Q: What surface does this minibinder cover on its target, a coiled coil domain-containing protein from Gammaproteobacteria?

The target sequence is: MVDVDAYQKKLSAQLNEWKAQTEQLKARAEGAGADLQLELNKQIENLKGLQADAHSKFEEMRNAGEEKANELKSMVDGMVGEIGDTLKSLGSRLKK

The starting binder is: STYLEEAAEIAEKAAKAAEEGNKEETERLAVEGLRVLNKEENRGSKTFGSVTTRLMLAALSLQ

Modelled complex:
């Protein structure tokens, strides 16, 4: 059984952290030349889209019955893992 | 997935140029690699994410 309230609290905190990391990437991209900034911004928007997709999938999970919610949780866990790994890698290198 | 393979090769070259301190070559390769990557339709795959990370790290290491 999925503890939706506990998962929602953890996901909300994660989404807030990702928003801050994404803003740091956007600020770093502003220092780039025009062509590079354009391409970096496209990838930053893709990351934002993946975050929105994860949130949307969680909302679907919250509204689902028990069996469907378990299936959707697995999908959300995967999305969270991929987004988190990407931003962690970028963030740790950028702070140096 | 030809785009992913091409972008991955460019990412390796960009990382090498960054390691060597060649800022102009790194920037040129990062732009080229990201442009090729943006042609890929399957943007949710782990391979797409990995190549994106490598190109962005090279590009942002110069800023």
């Amino acid at each position: 059984m999925v503890d939706v309230d506990a998962y929602q609290k953890k996901l909300s905190a994660q989404l807030n952290e990702w928003k801050a990391q994404t803003e740091q990437l956007k600020a770093r991209a502003e220092g780039a030349g025009a062509d590079l900034q354009l391409e970096l911004n496209k990838q930053i928007e893709n990351l934002k889209g993946l975050q929105a997709d994860a949130h949307s999938k969680f909302e679907e999970m919250r509204n689902a019955g028990e069996e469907k919610a378990n299936e959707l949780k697995s999908m959300v866990d995967g999305m969270v893992g991929e987004i988190g790994d990407t931003l962690k890698s970028l963030g740790s290198r950028l702070k140096k | 997935s030809t785009y992913l393979e091409e972008a991955a090769e460019i990412a390796e070259k960009a990382a090498k140029a960054a390691e060597e301190g060649n800022k102009e070559e790194t920037e040129r390769l990062a732009v080229e690699g990201l442009r090729v990557l943006n042609k890929e339709e399957n943007r949710g795959s782990k391979t797409f994410g990995s190549v994106t990370t490598r190109l962005m790290l090279a590009a942002l290491s110069l800023q």

A: It covers a mostly helical face, where leucines lie among polar and charged side chains. The binder's second helix meets target D35, L36 and E39, while its third runs across target L40, Q43 and L90 and reaches R28 and R93. Every structure and outcome discussed here is computed rather than measured.

Q: Taking that binder as the working design, what does F48K/A59V do?

A: Predicted affinity falls sharply. In the third helix, F48 only grazes target Q43 and N46, while A59 sits against target L36 and L40. The variant has no reliable modelled placement. Branched valine may crowd those leucines, but its effect cannot be separated from the new lysine's.

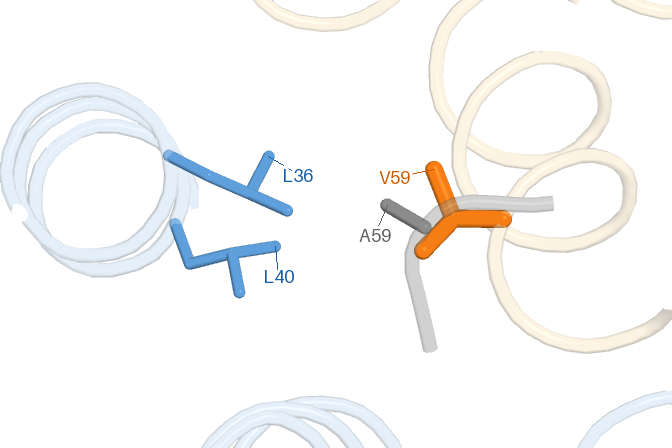
Binder change A59V, with the old side chain gray, the new one orange, and target L36 and L40 blue. Throughout, dashed lines are the polar contacts of just the one model drawn; a bond that most other predictions lack is treated as absent in the text.

Q: What about L34I/R43H?

A: It is predicted to be strongly deleterious. L34, in the second helix, rests on target E39 and L40, and loop residue R43 brushes target N46. Isoleucine branches nearer the backbone and may fit less well, but the variant's position is too uncertain to tell.

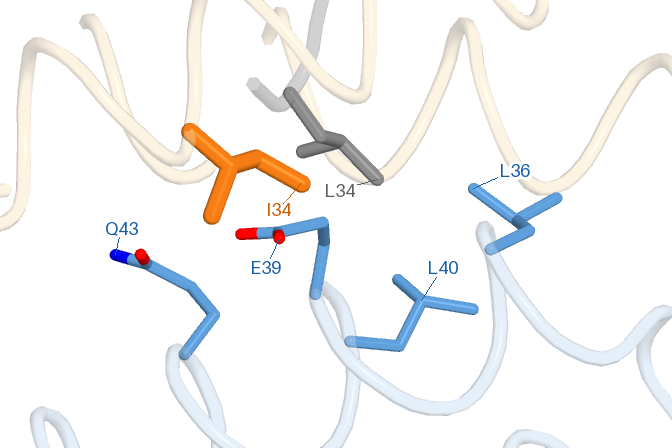
Binder change L34I beside target L36, E39, L40 and Q43.

Q: How does L57A/A59G fare?

A: Predicted affinity rises greatly, and this becomes the working design. Both changes shrink third-helix residues. Position 57 keeps target R93 but gives up L90, and G59 hardly reaches target L36, where alanine met both L36 and L40. Meanwhile binder T53 gains target S89, and binder L60 gains target A29. Less bulk may let the helix settle better, though neither change can be credited alone.

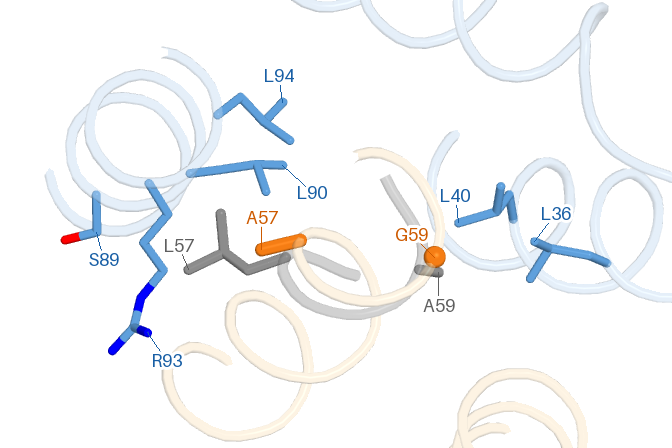
Binder changes L57A/A59G with target L36, L40, S89, L90 and R93.

Q: And R35F/A57L?

A: This pair is predicted to be highly deleterious, leaving no dependable model of the complex. R35, in the second helix, forms salt bridges with target D35 and E39, which phenylalanine cannot make. Leucine also restores bulk where A57 meets target R93. Either could contribute.

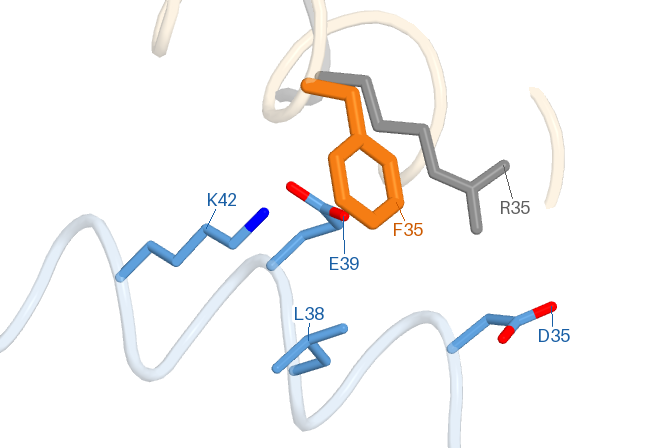
Binder change R35F, overlaid on the earlier pose, near target D35, E39 and K42.

Q: What happens with L34Y/R35I?

A: Expected affinity falls steeply. Tyrosine puts a large ring where L34 fits against target E39 and L40, and isoleucine removes the charge that pairs with target D35 and E39. Crowding and lost attraction are plausible causes, although the new contacts cannot be modelled with confidence.

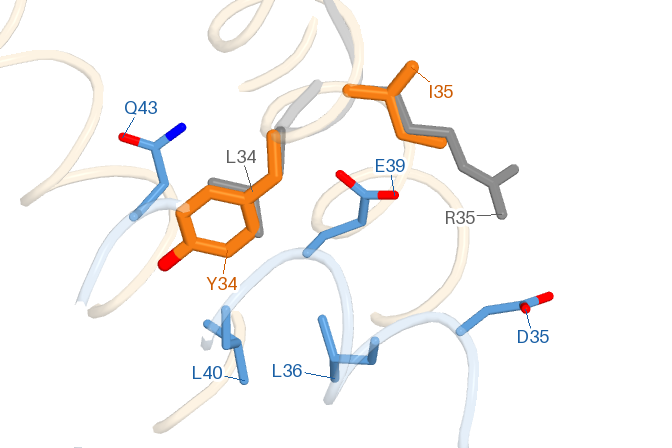
Binder changes L34Y/R35I, overlaid on the earlier pose, with target D35, E39 and L40.

Q: What is the effect of L37F/R43L?

A: It is predicted to be severely deleterious. L37, in the second helix, only skims target Q43, while R43 lies against target N46. Leucine may suit that polar neighbour poorly, but the variant has no trustworthy placement, and these modest contacts do not explain so large a loss.

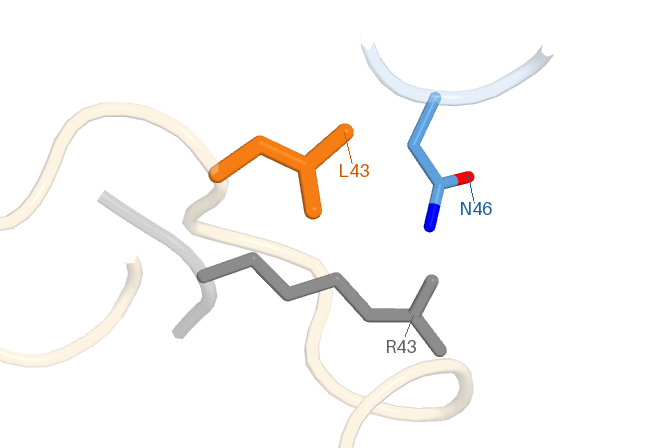
Binder change R43L next to target N46.

Q: How about A15E/A30V?

A: The variant is predicted to be beneficial, and both changes carry forward. In the first helix, A15 has no steady partner, whereas E15 forms a salt bridge with target R93. In the second, V30 rests on target L36, which alanine scarcely reached. Charge pairing and fuller hydrophobic contact may both help. Binder E27 also gains a hydrogen bond to the target G33 backbone, although binder R54 comes near the like charge of target R93.

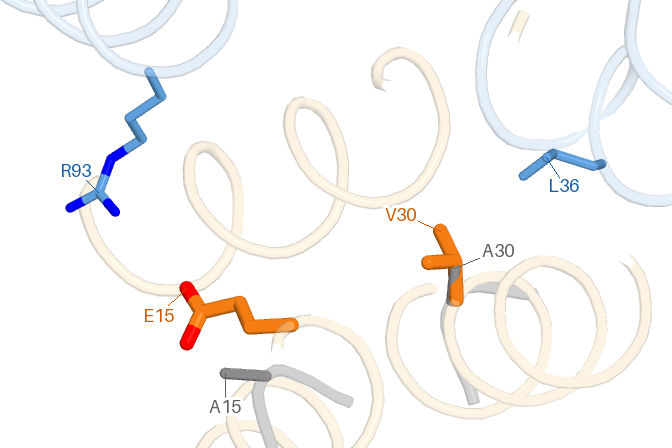
Binder changes A15E/A30V with target R93 and L36.

Q: What comes of E6I/G49L/T52M?

A: Modelled affinity rises, making this the working design. In the third helix, L49 reaches target L50, where glycine had no steady contact. M52 keeps threonine's contact with target Q43 and adds L47. The longer side chains plausibly extend the hydrophobic interface, while position 6, in the first helix, has no lasting target contact either way. Binder R43 gains a backbone hydrogen bond with target N46, and binder K46 meets target E82. The binder's E27 hydrogen bond and R54 like-charge approach both disappear.

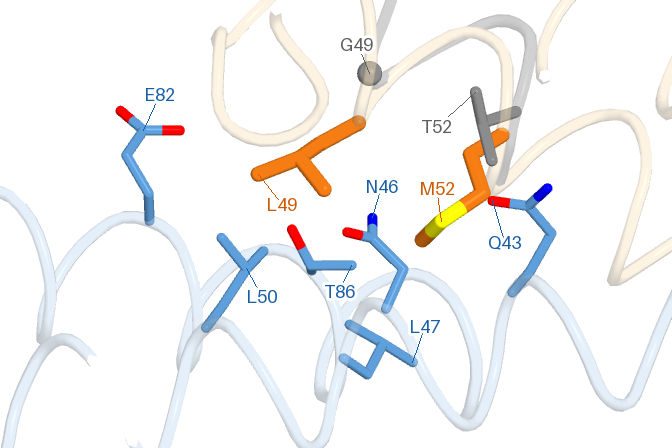
Binder changes G49L/T52M with target Q43, L47 and L50.

Q: Where does V30A/A57T stand?

A: It is predicted to be about neutral, so the working design stays. A30 largely lets go of target L36, while T57 touches target L90 and L94 as well as R93. A loss and a gain may cancel, or both may matter little.

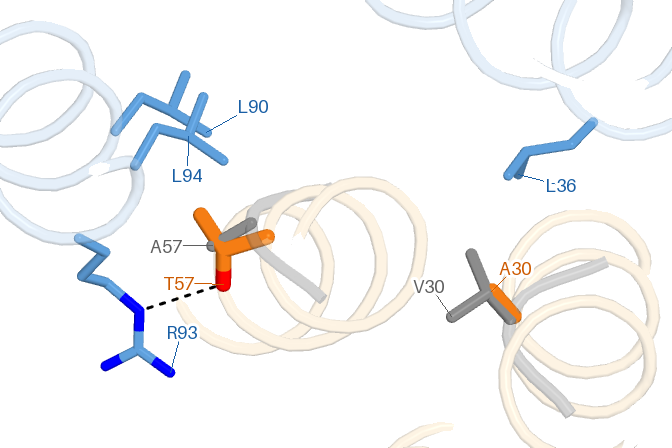
Binder changes V30A/A57T with target L36, L90, R93 and L94.

Q: And E27M/R54Y/L60D?

A: Predicted affinity falls a long way, and the bound arrangement becomes uncertain. Binder E27 lies on target L36, and binder R54 grazes target R93. L60, in the third helix, nestles among target R28, A29, L40 and L94. Burying aspartate's charge there is probably costly, though the other changes may contribute.

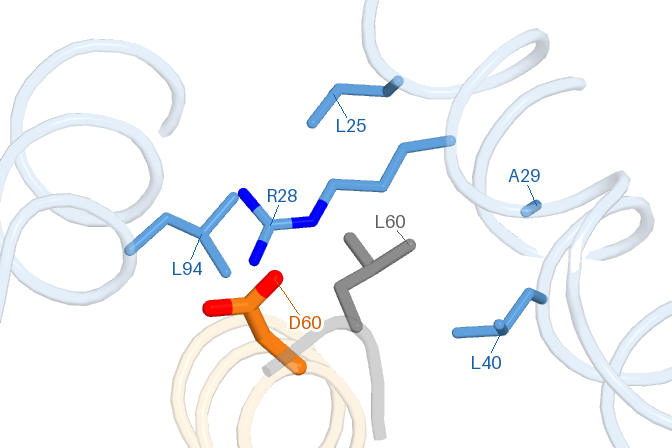
Binder change L60D, overlaid on the earlier pose, among target R28, A29, L40 and L94.

Q: What does L49H/M56S do?

A: It is predicted to be very deleterious. H49 leaves target L50 and hydrogen-bonds to target E82. M56, in the third helix, spans target L40, Q43 and L90, which the short serine hardly reaches. Binder M52 also loses target L47. The new polar bond apparently cannot replace the lost hydrophobic packing.

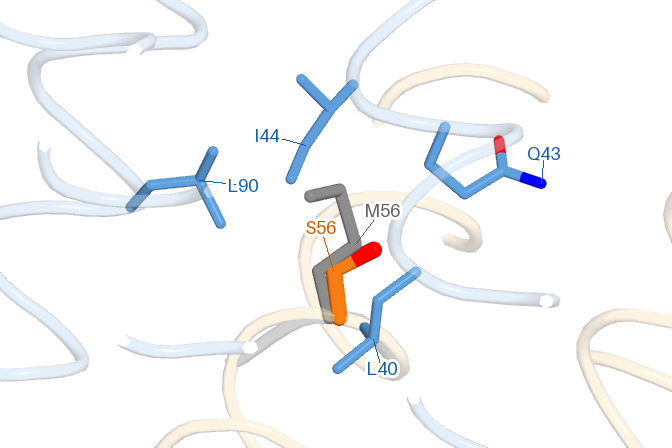
Binder change M56S facing target L40, Q43 and L90.

Q: How does M52N/A57T/L60V compare?

A: Computed affinity falls. N52 keeps target Q43 but loses L47, and T57 adds target L94. V60 contacts target L25, R28 and A29, giving up L40 and L94. Since A57T also appears in a neutral variant, suspicion leans toward the shorter side chains at 52 and 60.

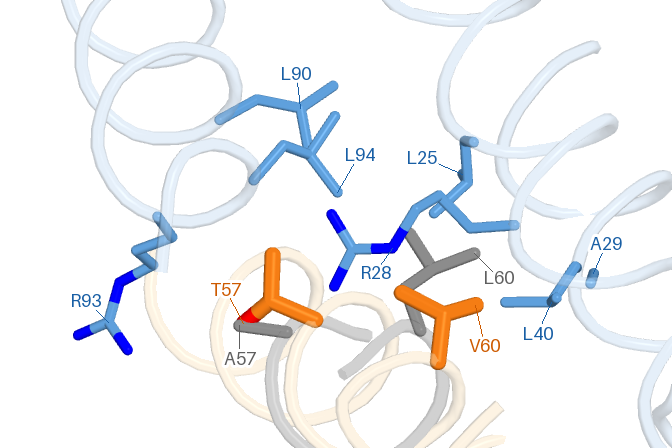
Binder changes A57T/L60V with target L25, R28, L40, R93 and L94.

Q: What about R43E/L60V?

A: A large fall in affinity is predicted. E43 loses the backbone hydrogen bond with target N46. V60 again trades target L40 and L94 for L25, and binder M56 loses target L90. Valine may be too short for this site, though neither variant containing it isolates its effect.

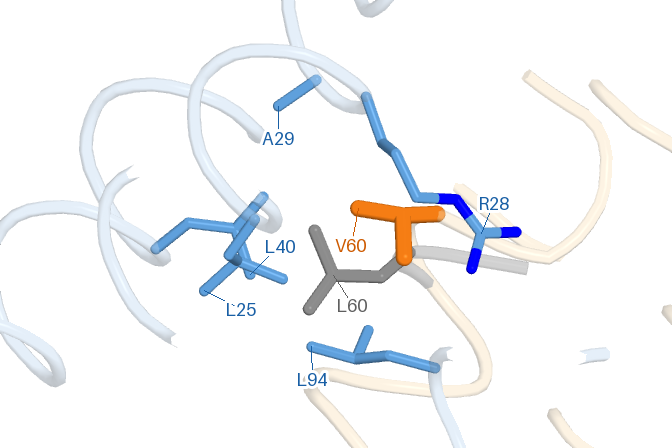
Binder change L60V among target L25, R28, A29, L40 and L94.

Q: What follows from E15Q/L49H/L60Q?

A: Together they are predicted to be strongly deleterious, and no reliable complex emerges. Q15 lacks the charge that pairs with target R93. The other changes put polar groups where leucines met target L50, L40 and L94, so several interactions may weaken at once.

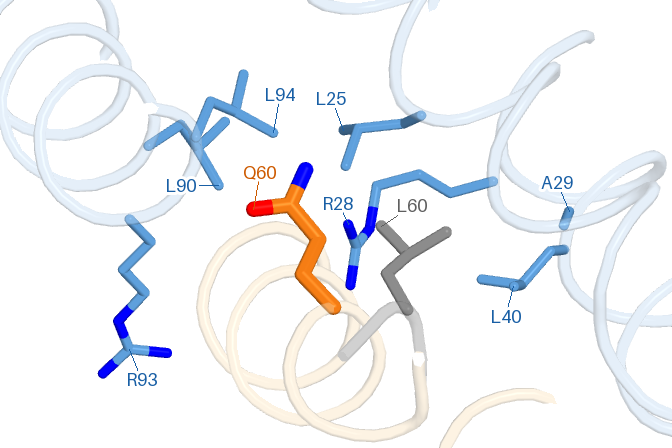
Binder change L60Q near target R28, A29, L40 and L94.

Q: And L49I/L60A/Q63L?

A: Modelled affinity falls markedly. I49 keeps target L50 and adds E82, but A60 retains only a faint touch on target L94. At the binder's tail, L63 rests on target R28 and A32 without glutamine's hydrogen bond to the A32 backbone. The added contacts seem unable to offset that loss and the space left at 60.

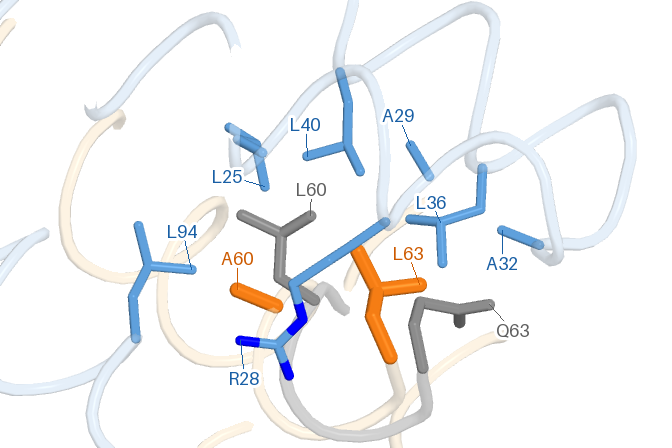
Binder changes L60A/Q63L with target R28, A32, L40 and L94.

Q: How does V31K/R35N/R43N fare?

A: It is predicted to be deleterious. In the second helix, K31 gains a salt bridge with target D35 but loses valine's contact with target L36. N35 gives up both of arginine's salt bridges, while N43 adds hydrogen bonding to target N46. The new polar contacts appear to be worth less than those removed.

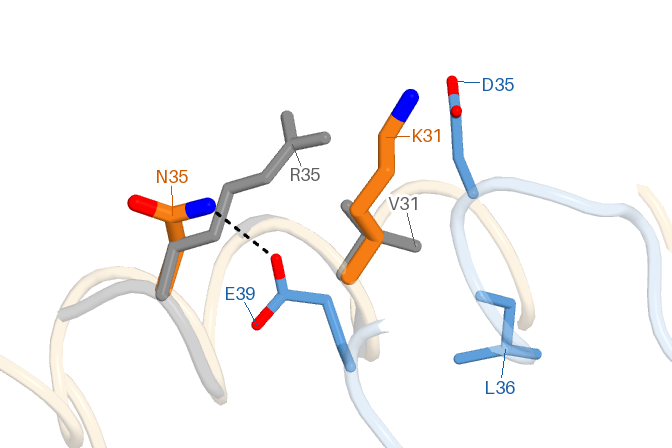
Binder changes V31K/R35N beside target D35, L36 and E39.

Q: What happens with R35H/A57M?

A: Expected affinity falls. H35, shorter and mostly uncharged, only brushes target E39 and forms neither salt bridge. M57 adds target S89 to its R93 contact, but binder E15 loses its bridge to R93. Binder T53 and L60 also lose target S89 and A29, the contacts that came with L57A/A59G. This suggests, without isolating it, that bulk at 57 disturbs the helix's seating.

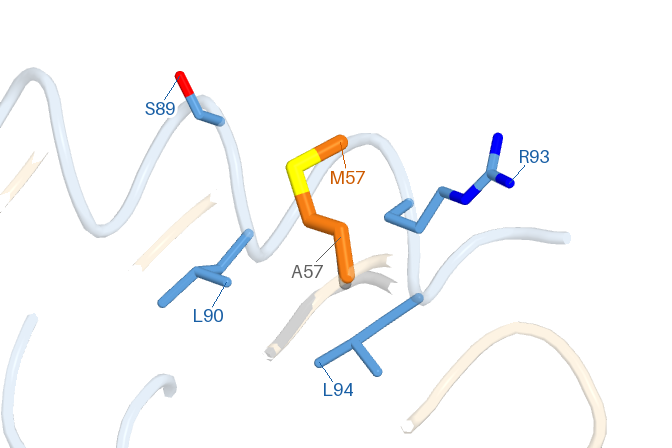
Binder change A57M with target S89, L90, R93 and L94.

Q: Which design ranks best overall?

A: The one carrying E6I/A15E/A30V/G49L/T52M/L57A/A59G. Its predicted affinity is far above the starting binder's, and its interface is modelled with confidence.

Its sequence is: STYLEIAAEIAEKAEKAAEEGNKEETERLVVEGLRVLNKEENRGSKTFLSVMTRLMAAGLSLQ

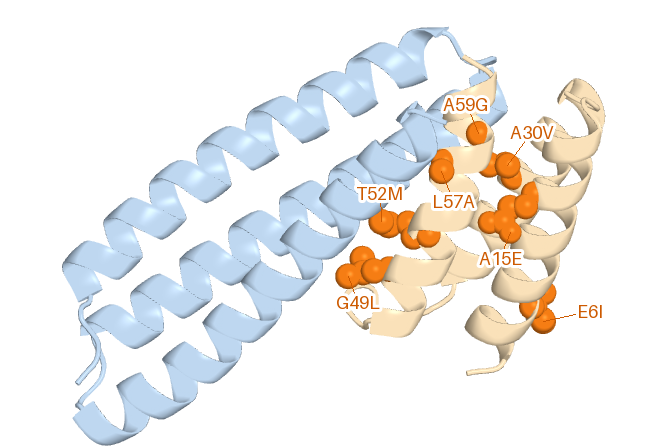
The whole final complex, with the target pale blue, the binder pale orange, and side chains that differ from the start as orange spheres.

Q: What does this target want from a binder?

A: The predictions favor long hydrophobic side chains along the binder's third helix: L49 on target L50, M52 on target Q43 and L47, M56 across target L40, Q43 and L90, and L60 among target R28, A29, L40 and L94. Beside these, they favor small residues at 57 and 59, with threonine apparently tolerated at 57. On the second helix, V30 and V31 cover target L36, and L34 lies against target E39 and Q43.

Around that core, they favor complementary charges and hydrogen bonds. Binder R35 pairs with target D35 and E39, and binder E15 with target R93, while binder R43 and Q63 hydrogen-bond with target N46 and A32 respectively.

The predictions disfavor variants that shorten 52, 56 or 60 or make them polar, put histidine at 49, replace L34, R35 or R43, or place bulky residues at 57 or 59. Because every variant combines changes, this overall pattern is better supported than the effect of any single residue.